# Side-chain changes in an antibody Fv modelled against a PadR family regulator

The target was a PadR family transcriptional regulator from *Deinococcus*.

Target sequence: MNPLKSGTLDLALLAALQDQPRYGLDILRHVNERSGGLFDLREGSLYPALHRLVKAGWIESDWQPSDRGGAPRKVYQLTDDGREALHAKRQEWQTLRGALDALLIRALLRRTPTRRSA

Starting Fv, numbered sequentially along each chain: VH: EVQLVQSGAEVKKPGSSVKVSCKASGGTFSHYSISWVRQAPGQGLEWMGAIQIIYGTTNYAQKFQGRVTITADESTSTAYMELSSLRSEDTAVYYCARGTPFGNRLRYWGQGTLVTVSS VL: NFMLTQPHSVSESPGKTVTISCTRSSGSIGYANVQWYQQRPGSAPTTVIYEDVFRFSGVPDRFSGSIDSSSNSASLTISGLKTEDEADYYCQSADVMLKQIVFGGGTKLTVL

In silico complex, binder last:
């Protein structure tokens, strides 16, 4: 995984859980689909990251019966601390994005005072 | 901060019922489950049942099926456990505990409520 | 339903290491998370380990949890044992198919 994607992986995983609990592979599919494949998240990157987020206390896991039978599967969800971490990480991302946009935006865009800085 | 505050101690006669309350604060009440766990004097922890707040579903330990009723009132962020047909062996400290929404894990515990059943 | 079997009591000297076992009678120990609770006399239980291996906030790193699939058991290990560790310890798991929480019988830890 390239360094830019690895630096935002925690934010992406927390965001994938903001609306509902998900199975691990559903998180993986959700992130890859919503990012247009940019993250290209694999199980080998997914589960170590989920483990890190559980250790931080930002997500919890629980076992659920499978609808199709077979062994139970883990479902992940945000904790209250995780919702706070998601909010903080979203703000950090917005700050970084704004700073990089300012550095990368051509002088032409700076001539229109309806600015992207807000 | 998450806190679970239970109603006070009770003394009951055999054959009666008891209803213990558990008021939750901190977090969003509907996002978690409430389990009830009892402990008789000198004995271990015994799970009685749980309510999954967001779904309104209850699950009871088989031993208590038919005698225990667990409910919740979202407007007051309070869960209740009612145990009927009390016997002397129901003398115990009754705990509520906050769990995950699916109820497989307990994270925060109330202070306990002593229920004494004596003739 | 399955049972979780713990030794009734364990004892060890300060500074030493103690391990408390928790054996599942049927079905795999890996089918549900295992928690460990500490209970001091007259107090409500408090969480020590959640999801098999993670220490709850404020728990010293001398407490650790583990799973052994070959013996179908979980373990709580306390190293550098201190007199304040003297308490009852309970493991807990769940039967996810029947939606039942299961406690072990409890282990009294004595620090001599």
């Amino acid at each position: 995984m390239n360094p830019l994607k690895s630096g935002t992986l925690d934010l992406a995983l927390l965001a994938a859980l903001q609306d509902q609990p998900r199975y691990g592979l559903d998180i993986l599919r959700h992130v890859n689909e919503r990012s247009g494949g940019l993250f290209d998240l694999r199980e080998g990157s997914l589960y170590p990251a989920l483990h890190r987020l559980v250790k931080a206390g930002w997500i919890e896991s629980d076992w659920q019966p499978s609808d199709r039978g077979g062994a139970p599967r883990k479902v992940y969800q945000l904790t209250d601390d995780g919702r706070e971490a998601l909010h903080a990480k979203r703000q950090e991302w917005q700050t970084l994005r704004g700073a990089l946009d300012a550095l990368l935006i051509r002088a032409l865009l700076r001539r229109t005072p309806t600015r992207r800085s807000a | 901060e998450v806190q679970l505050v239970q109603s006070g101690a009770e003394v009951k006669k055999p054959g009666s019922s008891v209803k213990v309350s558990c008021k939750a604060s901190g977090g969003t009440f509907s996002h978690y489950s409430i389990s009830w766990v009892r402990q008789a004097p000198g004995q271990g922890l015994e799970w009685m049942g749980a309510i999954q707040i967001i779904y309104g579903t209850t699950n009871y330990a088989q031993k208590f099926q038919g005698r225990v009723t667990i409910t919740a009132d979202e407007s007051t962020s309070t869960a209740y456990m009612e145990l009927s047909s009390l016997r002397s062996e129901d003398t115990a400290v009754y705990y509520c505990a906050r769990g995950t929404p699916f109820g497989n894990r307990l994270r925060y515990w109330g202070q306990g409520t002593l229920v004494t059943v004596s003739s | 339903n399955f049972m979780l079997t713990q030794p009734h009591s364990v004892s060890e000297s300060p500074g030493k290491t103690v391990t408390i076992s928790c054996t599942r009678s049927s079905g795999s120990i890996g089918y549900a998370n295992v928690q460990w609770y500490q209970q001091r006399p007259g107090s409500a239980p408090t969480t020590v380990i959640y999801e098999d291996v993670f220490r709850f906030s404020g728990v010293p790193d001398r407490f650790s949890g583990s799973i052994d699939s070959s013996s179908n058991s979980a373990s709580l290990t306390i190293s550098g044992l201190k007199t304040e560790d003297e308490a009852d310890y309970y493991c807990q798991s769940a039967d996810v198919m029947l939606k039942q929480i299961v406690f072990g019988g409890g282990t009294k830890l004595t620090v001599l």

All structures and effects described here were computed from predicted models of the binding interface, and none was measured.

## 1. Arginine in place of VH Pro101

In the starting design, VH Pro101 in CDR-H3 rested against Gln77, on a strand of the target. Substituting arginine was predicted to strengthen binding, and this variant became the parent sequence.

The arginine kept the contact with Gln77 and also reached target Pro21, while VH His31 came to lie against target Arg83. The longer side chain probably helped by covering more surface, apparently enough to outweigh the nearby positive charge of Arg83.

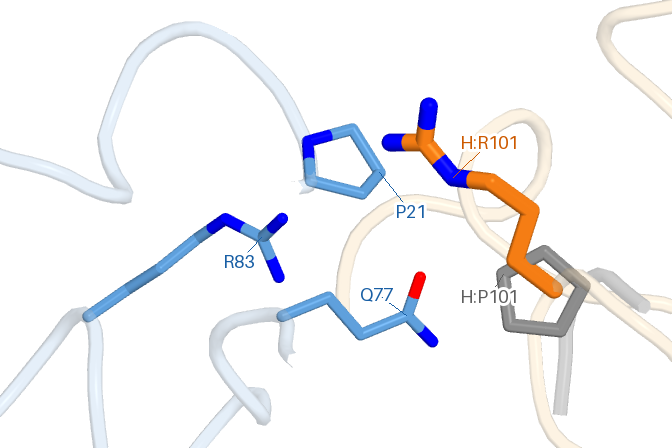
Arginine (orange) in place of VH Pro101 (gray), with target Pro21, Gln77 and Arg83 (blue). In every panel, a dashed line is a polar contact in that particular model; the text counts only contacts that most of the models share.

## 2. Leucine in place of VL Val96

VL Val96 in CDR-L3 lay against target Trp63, Gln64 and Pro65, where a strand gives way to a loop. With leucine at this position, predicted affinity was lower, and valine was retained.

Leucine still met Trp63 and Pro65, but it exchanged the contact with Gln64 for one with target Pro72. Since both side chains are hydrophobic, the difference was probably one of shape, with the compact valine sitting more comfortably against the end of the strand.

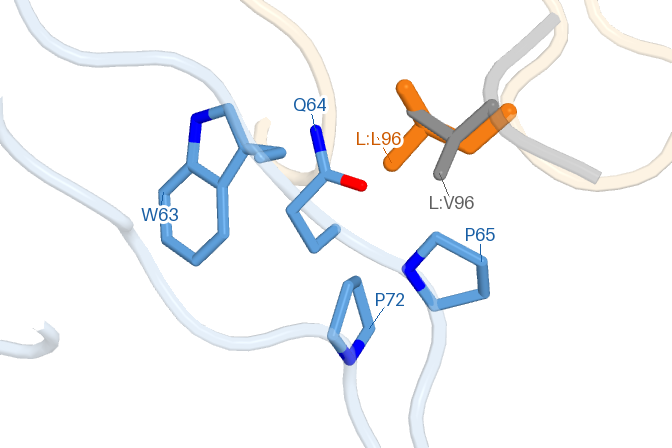
Leucine in place of VL Val96, with target Trp63, Gln64, Pro65 and Pro72.

## 3. Tryptophan in place of VL Phe54

The ring of VL Phe54 in CDR-L2 covered His51, Val54 and Lys55 on a target helix. The predicted effect of enlarging it to tryptophan was negative, so the parent sequence was unchanged.

Tryptophan remained against target Val54 and Lys55 but no longer contacted His51. A larger aromatic group does not necessarily cover a patch better, and the indole may have been unable to lie along the helix as the phenyl ring did.

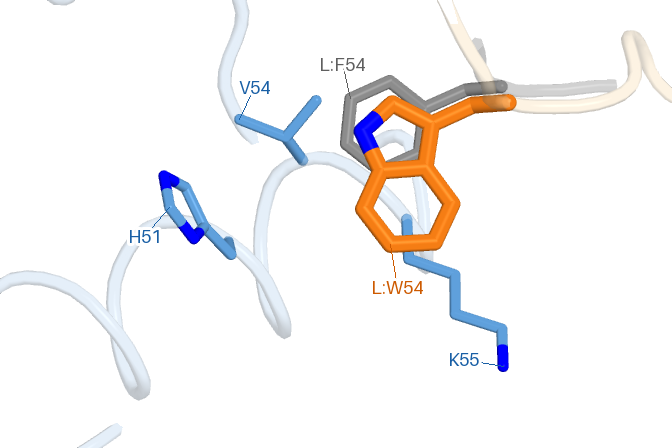
Tryptophan in place of VL Phe54, beside target His51, Val54 and Lys55.

## 4. Lysine in place of VH Arg101

VH Arg101 contacted target Pro21 and Gln77, with its charge close to target Arg83. Changing it to lysine left predicted affinity about the same, and arginine stayed in the parent sequence.

Lysine kept the contact with Gln77 and gave up Pro21, while VH His31 gained a hydrogen bond to target Asp80. The loss and the gain may have offset each other. Either long, basic side chain appeared to suit the position, with no specific need for a guanidinium group.

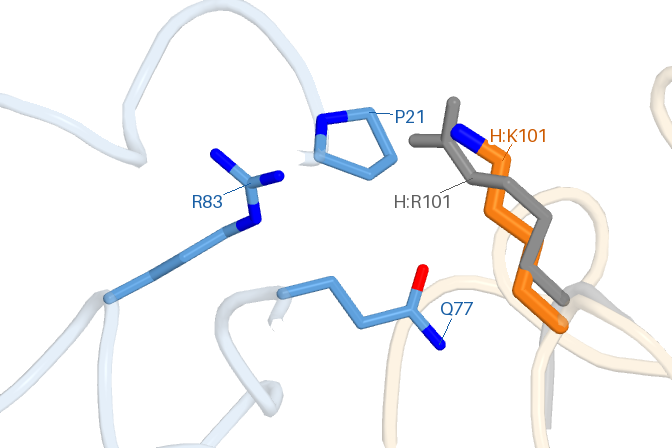
Lysine in place of VH Arg101, with target Pro21, Gln77 and Arg83.

## 5. Lysine in place of VL Tyr50

VL Tyr50, a framework residue next to CDR-L2, formed a hydrogen bond to the backbone of target Val54. The lysine variant was expected to bind about as well as the parent sequence and was not carried forward.

Lysine made the same backbone hydrogen bond, although its neighbour VL Glu51 lost its close packing with target Ser61. An aromatic ring thus seemed dispensable here, perhaps because lysine was long and flexible enough to reach the same point on the helix.

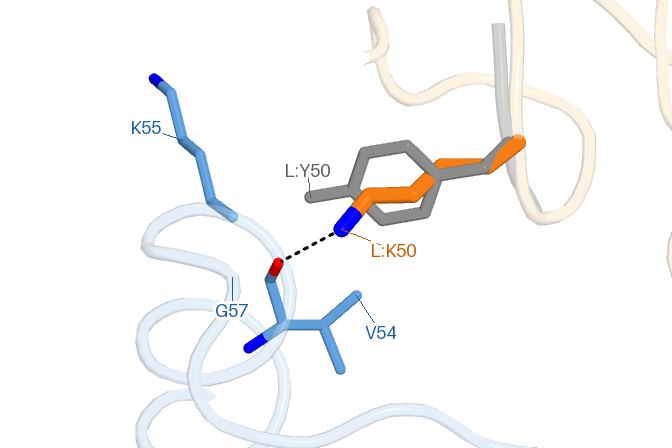
Lysine in place of VL Tyr50, near target Val54, Lys55 and Gly57.

## 6. Threonine in place of VL Glu51

VL Glu51 in CDR-L2 lay against the target strand at Glu60 and Ser61, hydrogen bonding to both the backbone and the side chain of the serine. Threonine was predicted to destabilize the complex, and glutamate was kept.

The threonine had no persistent contact with the target, and the bond from VL Tyr50 to target Val54 also disappeared. New packing between VH Thr100 and target Asp62 evidently did not compensate. Threonine can form hydrogen bonds, but it was probably too short to reach Ser61.

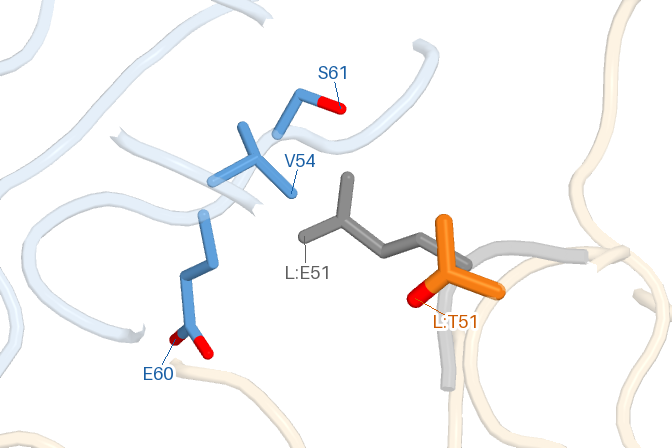
Threonine in place of VL Glu51, with target Val54, Glu60 and Ser61.

## 7. Arginine in place of VL Phe54

This change put a flexible, charged side chain where VL Phe54 had covered target His51, Val54 and Lys55. Predicted affinity was far lower, and the variant was set aside.

Arginine retained only the contact with target Val54. The losses spread across the interface, as VL Tyr50 lost its backbone hydrogen bond and VH Thr100 and Phe102 lost their packing against target Glu60 and Asp62, respectively. Removing the flat hydrophobic ring may have shifted the seating of the whole Fv, and a positive charge near target Lys55 could have added to the cost.

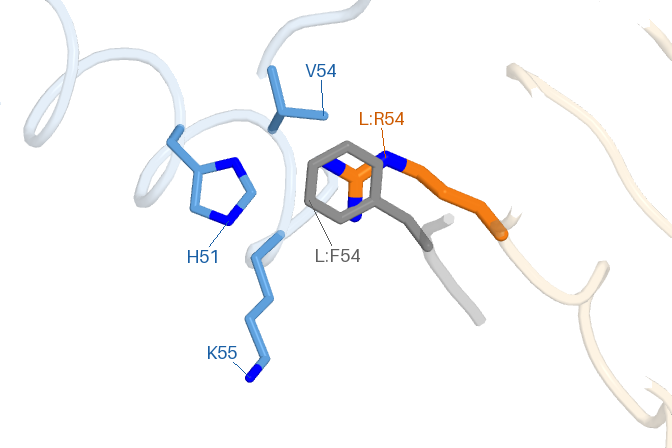
Arginine in place of VL Phe54, with target His51, Val54 and Lys55.

## 8. Asparagine in place of VL Glu51

A shorter, neutral amide replaced VL Glu51, which had touched target Glu60 and hydrogen bonded to Ser61. The change was predicted to weaken binding greatly and was not adopted.

The Fv could not be placed reliably on the target, so no contacts could be assigned to the asparagine. Together with the threonine variant, this suggested that the position depended on the reach of glutamate and perhaps on its carboxylate. Why asparagine cost more than threonine remained unexplained.

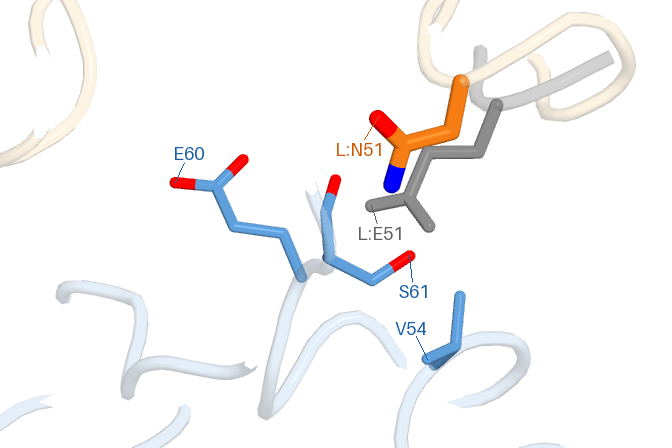
Asparagine in place of VL Glu51, with target Val54, Glu60 and Ser61.

## 9. Tryptophan in place of VL Tyr50

VL Tyr50, hydrogen bonded to the backbone of target Val54, was exchanged for tryptophan. This variant was expected to be a weaker binder, so tyrosine remained.

Tryptophan lost that bond and only grazed target Glu60. Along the adjoining target strand, Glu60 lost its salt bridge with VH Arg105 and its packing with VL Glu51, and the Ser61 backbone lost its hydrogen bond with VL Asn33. The broad indole probably fitted poorly and disturbed its neighbours.

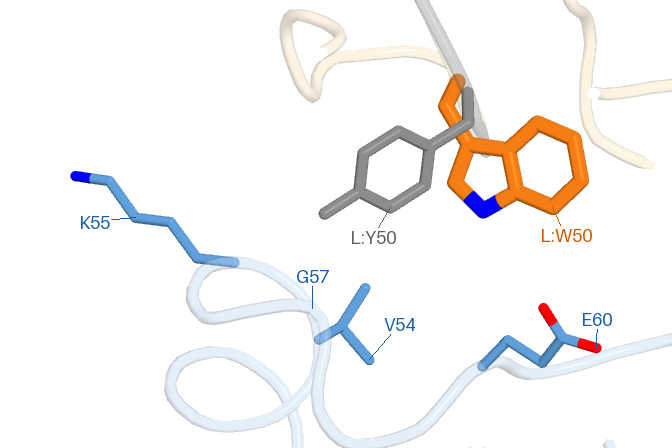
Tryptophan in place of VL Tyr50, with target Val54, Lys55, Gly57 and Glu60.

## 10. Leucine in place of VH Asn104

In the parent sequence, VH Asn104 in CDR-H3 made only marginal contact with target Asp62. The predicted effect of leucine was positive, and the change joined VH Arg101 in a new parent sequence.

Leucine brushed target Asp62, Trp63 and Gln64, while the salt bridge between VH Arg105 and target Glu60 was lost. These light contacts did not clearly explain the gain. One possibility was that a nonpolar side chain cost less to shield from water than an amide lacking good hydrogen-bond partners.

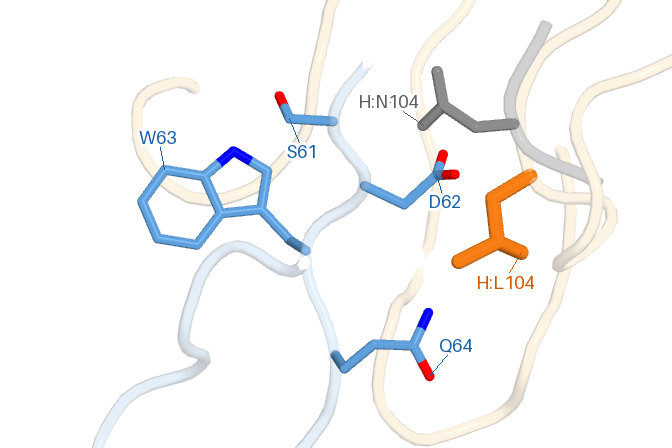
Leucine in place of VH Asn104, alongside target Ser61, Asp62, Trp63 and Gln64.

## 11. Valine in place of VL Phe54

Valine offered a smaller hydrophobic group where VL Phe54 had spanned target His51, Val54 and Lys55. It was predicted to destabilize the complex severely, and phenylalanine was retained.

The new side chain scarcely reached target Val54 and Lys55, contact with His51 was absent, and VL Tyr50 lost its hydrogen bond to the helix. Hydrophobicity alone therefore seemed insufficient. Tryptophan, arginine and valine had all lost His51, which suggested that the size and shape of the phenyl ring matched this surface.

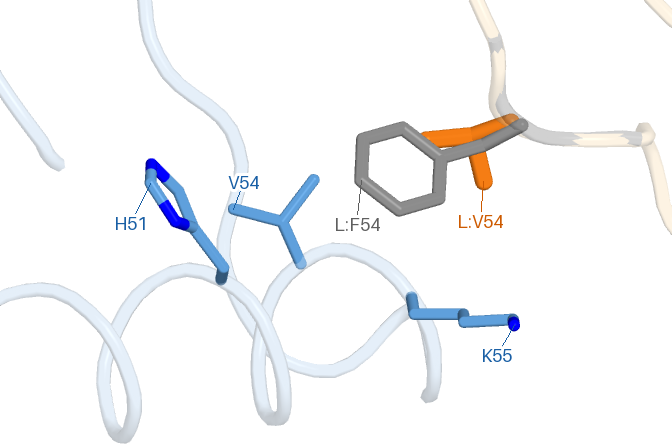
Valine in place of VL Phe54, with His51, Val54 and Lys55 of the target.

## 12. Leucine in place of VL Tyr50

This change removed both the ring of VL Tyr50 and the hydroxyl that bonded to the backbone of target Val54. The variant was expected to be a much weaker binder and was not carried forward.

No dependable arrangement of the complex emerged, leaving the cause uncertain. Leucine is shorter than tyrosine or lysine and branches nearer its backbone than lysine's tip extends, so it may have failed to span the gap to the helix.

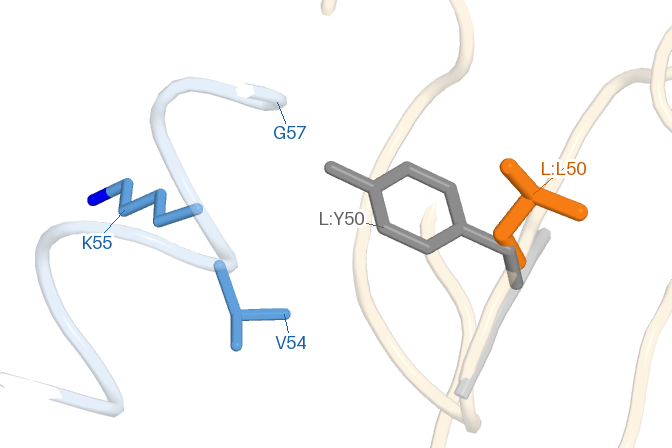
Leucine in place of VL Tyr50, with target Val54, Lys55 and Gly57.

## 13. Serine in place of VH Arg105

In the current parent sequence, VH Arg105 in CDR-H3 formed a salt bridge with target Asp62 and a hydrogen bond to the backbone of target Ser61. Predicted affinity was higher with serine, which was incorporated into the parent sequence.

Serine itself made only glancing contact with Asp62. However, a backbone hydrogen bond appeared between VH Phe102 and Asp62, and VL Asn33 gained a hydrogen bond to Ser61 and packing against target Trp63. Removing the bulky arginine may have let these neighbours settle against the strand, more than repaying the lost salt bridge.

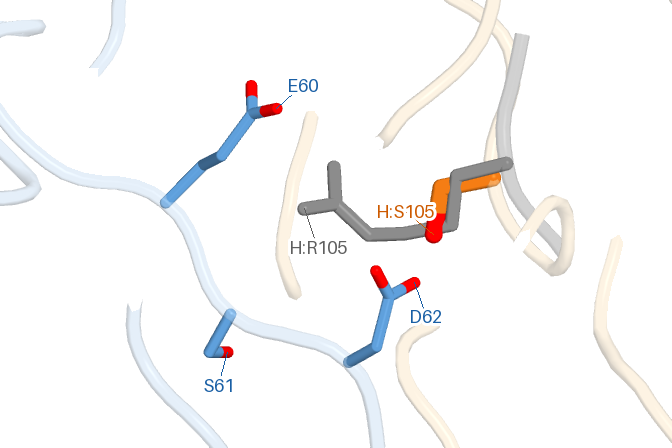
Serine in place of VH Arg105, with target Glu60, Ser61 and Asp62.

## 14. Phenylalanine in place of VL Tyr50

Phenylalanine preserved the ring of VL Tyr50 but lacked the hydroxyl that bonded to the backbone of target Val54. The predicted effect was roughly neutral, and tyrosine was kept.

The ring now lay against target Val54 without a hydrogen bond, so that bond appeared dispensable. Taken together, the variants at this position suggested a need to reach the helix without crowding nearby residues, which either a single ring or a slender lysine could satisfy.

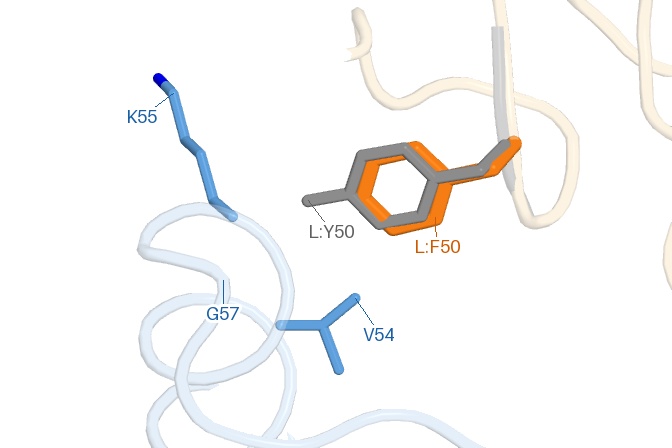
Phenylalanine in place of VL Tyr50, near target Val54, Lys55 and Gly57.

## 15. Phenylalanine in place of VL Met97

VL Met97 in CDR-L3 rested on Pro65 in a target loop. Substituting phenylalanine made little difference to predicted binding, and methionine was retained.

The ring contacted target Pro72 as well as Pro65. At the same time, VL Tyr31 lost its packing against target Trp63, and VL Val96 drew away from target Gln64 and Pro65. The larger group seemed to redistribute contact within this patch without a net gain.

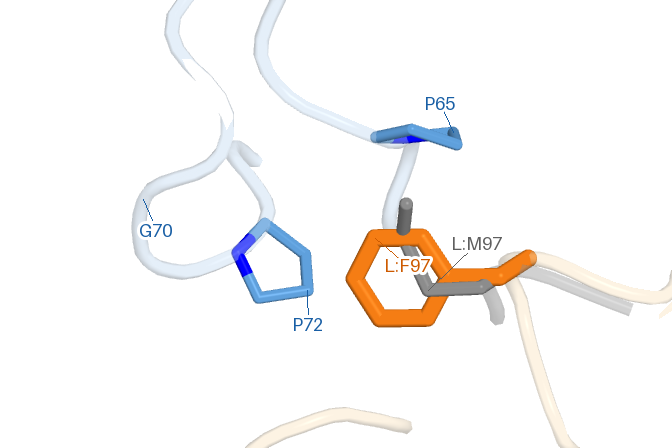
Phenylalanine in place of VL Met97, with target Pro65, Gly70 and Pro72.

## The resulting design and the preferences of the target

The best design overall carried arginine in place of VH Pro101, leucine in place of VH Asn104 and serine in place of VH Arg105, with VL unchanged. Its interface was modelled with confidence, and it was expected to be a far stronger binder than the starting Fv.

Final sequence: VH: EVQLVQSGAEVKKPGSSVKVSCKASGGTFSHYSISWVRQAPGQGLEWMGAIQIIYGTTNYAQKFQGRVTITADESTSTAYMELSSLRSEDTAVYYCARGTRFGLSLRYWGQGTLVTVSS VL: NFMLTQPHSVSESPGKTVTISCTRSSGSIGYANVQWYQQRPGSAPTTVIYEDVFRFSGVPDRFSGSIDSSSNSASLTISGLKTEDEADYYCQSADVMLKQIVFGGGTKLTVL

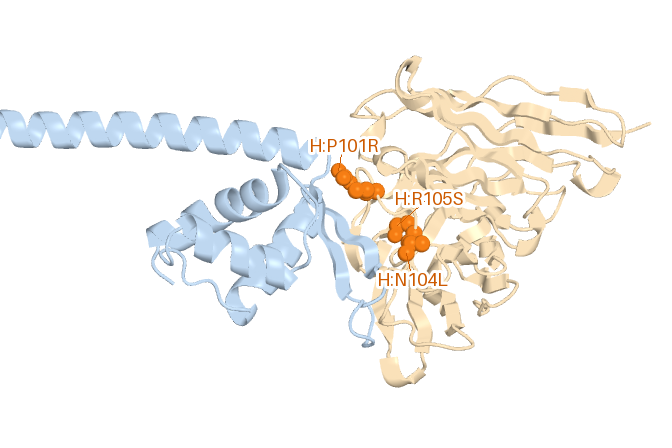
The whole final complex, with the target in pale blue, the Fv in pale orange and the side chains that differ from the start as orange spheres.

The predictions favored a binder that engaged both the target strand from Glu60 to Gln64 and the adjacent helix. On the helix, they favored phenylalanine at VL position 54, supported at VL position 50 by tyrosine, phenylalanine or lysine. On the strand, they favored the reach of VL Glu51 toward target Ser61. VL Asn33, VH Thr100 and VH Phe102 also formed hydrogen bonds along this strand, and VH Thr28, Tyr32 and Arg98 engaged target Asp80, although none of these residues was varied.

In CDR-H3, the models preferred a long side chain, arginine or lysine, at VH position 101, leucine over asparagine at 104, and a small serine over arginine at 105. Near target Trp63 and Pro65, they preferred the compact VL Val96 and accepted either methionine or phenylalanine at VL position 97. They disfavored shortening VL Glu51, exchanging VL Phe54 for a larger, smaller or charged residue, placing tryptophan or leucine at VL position 50, and lengthening VL Val96 to leucine. Across the series, the predictions tended to favor side chains that fitted their own patch while leaving their neighbours' contacts with the target intact.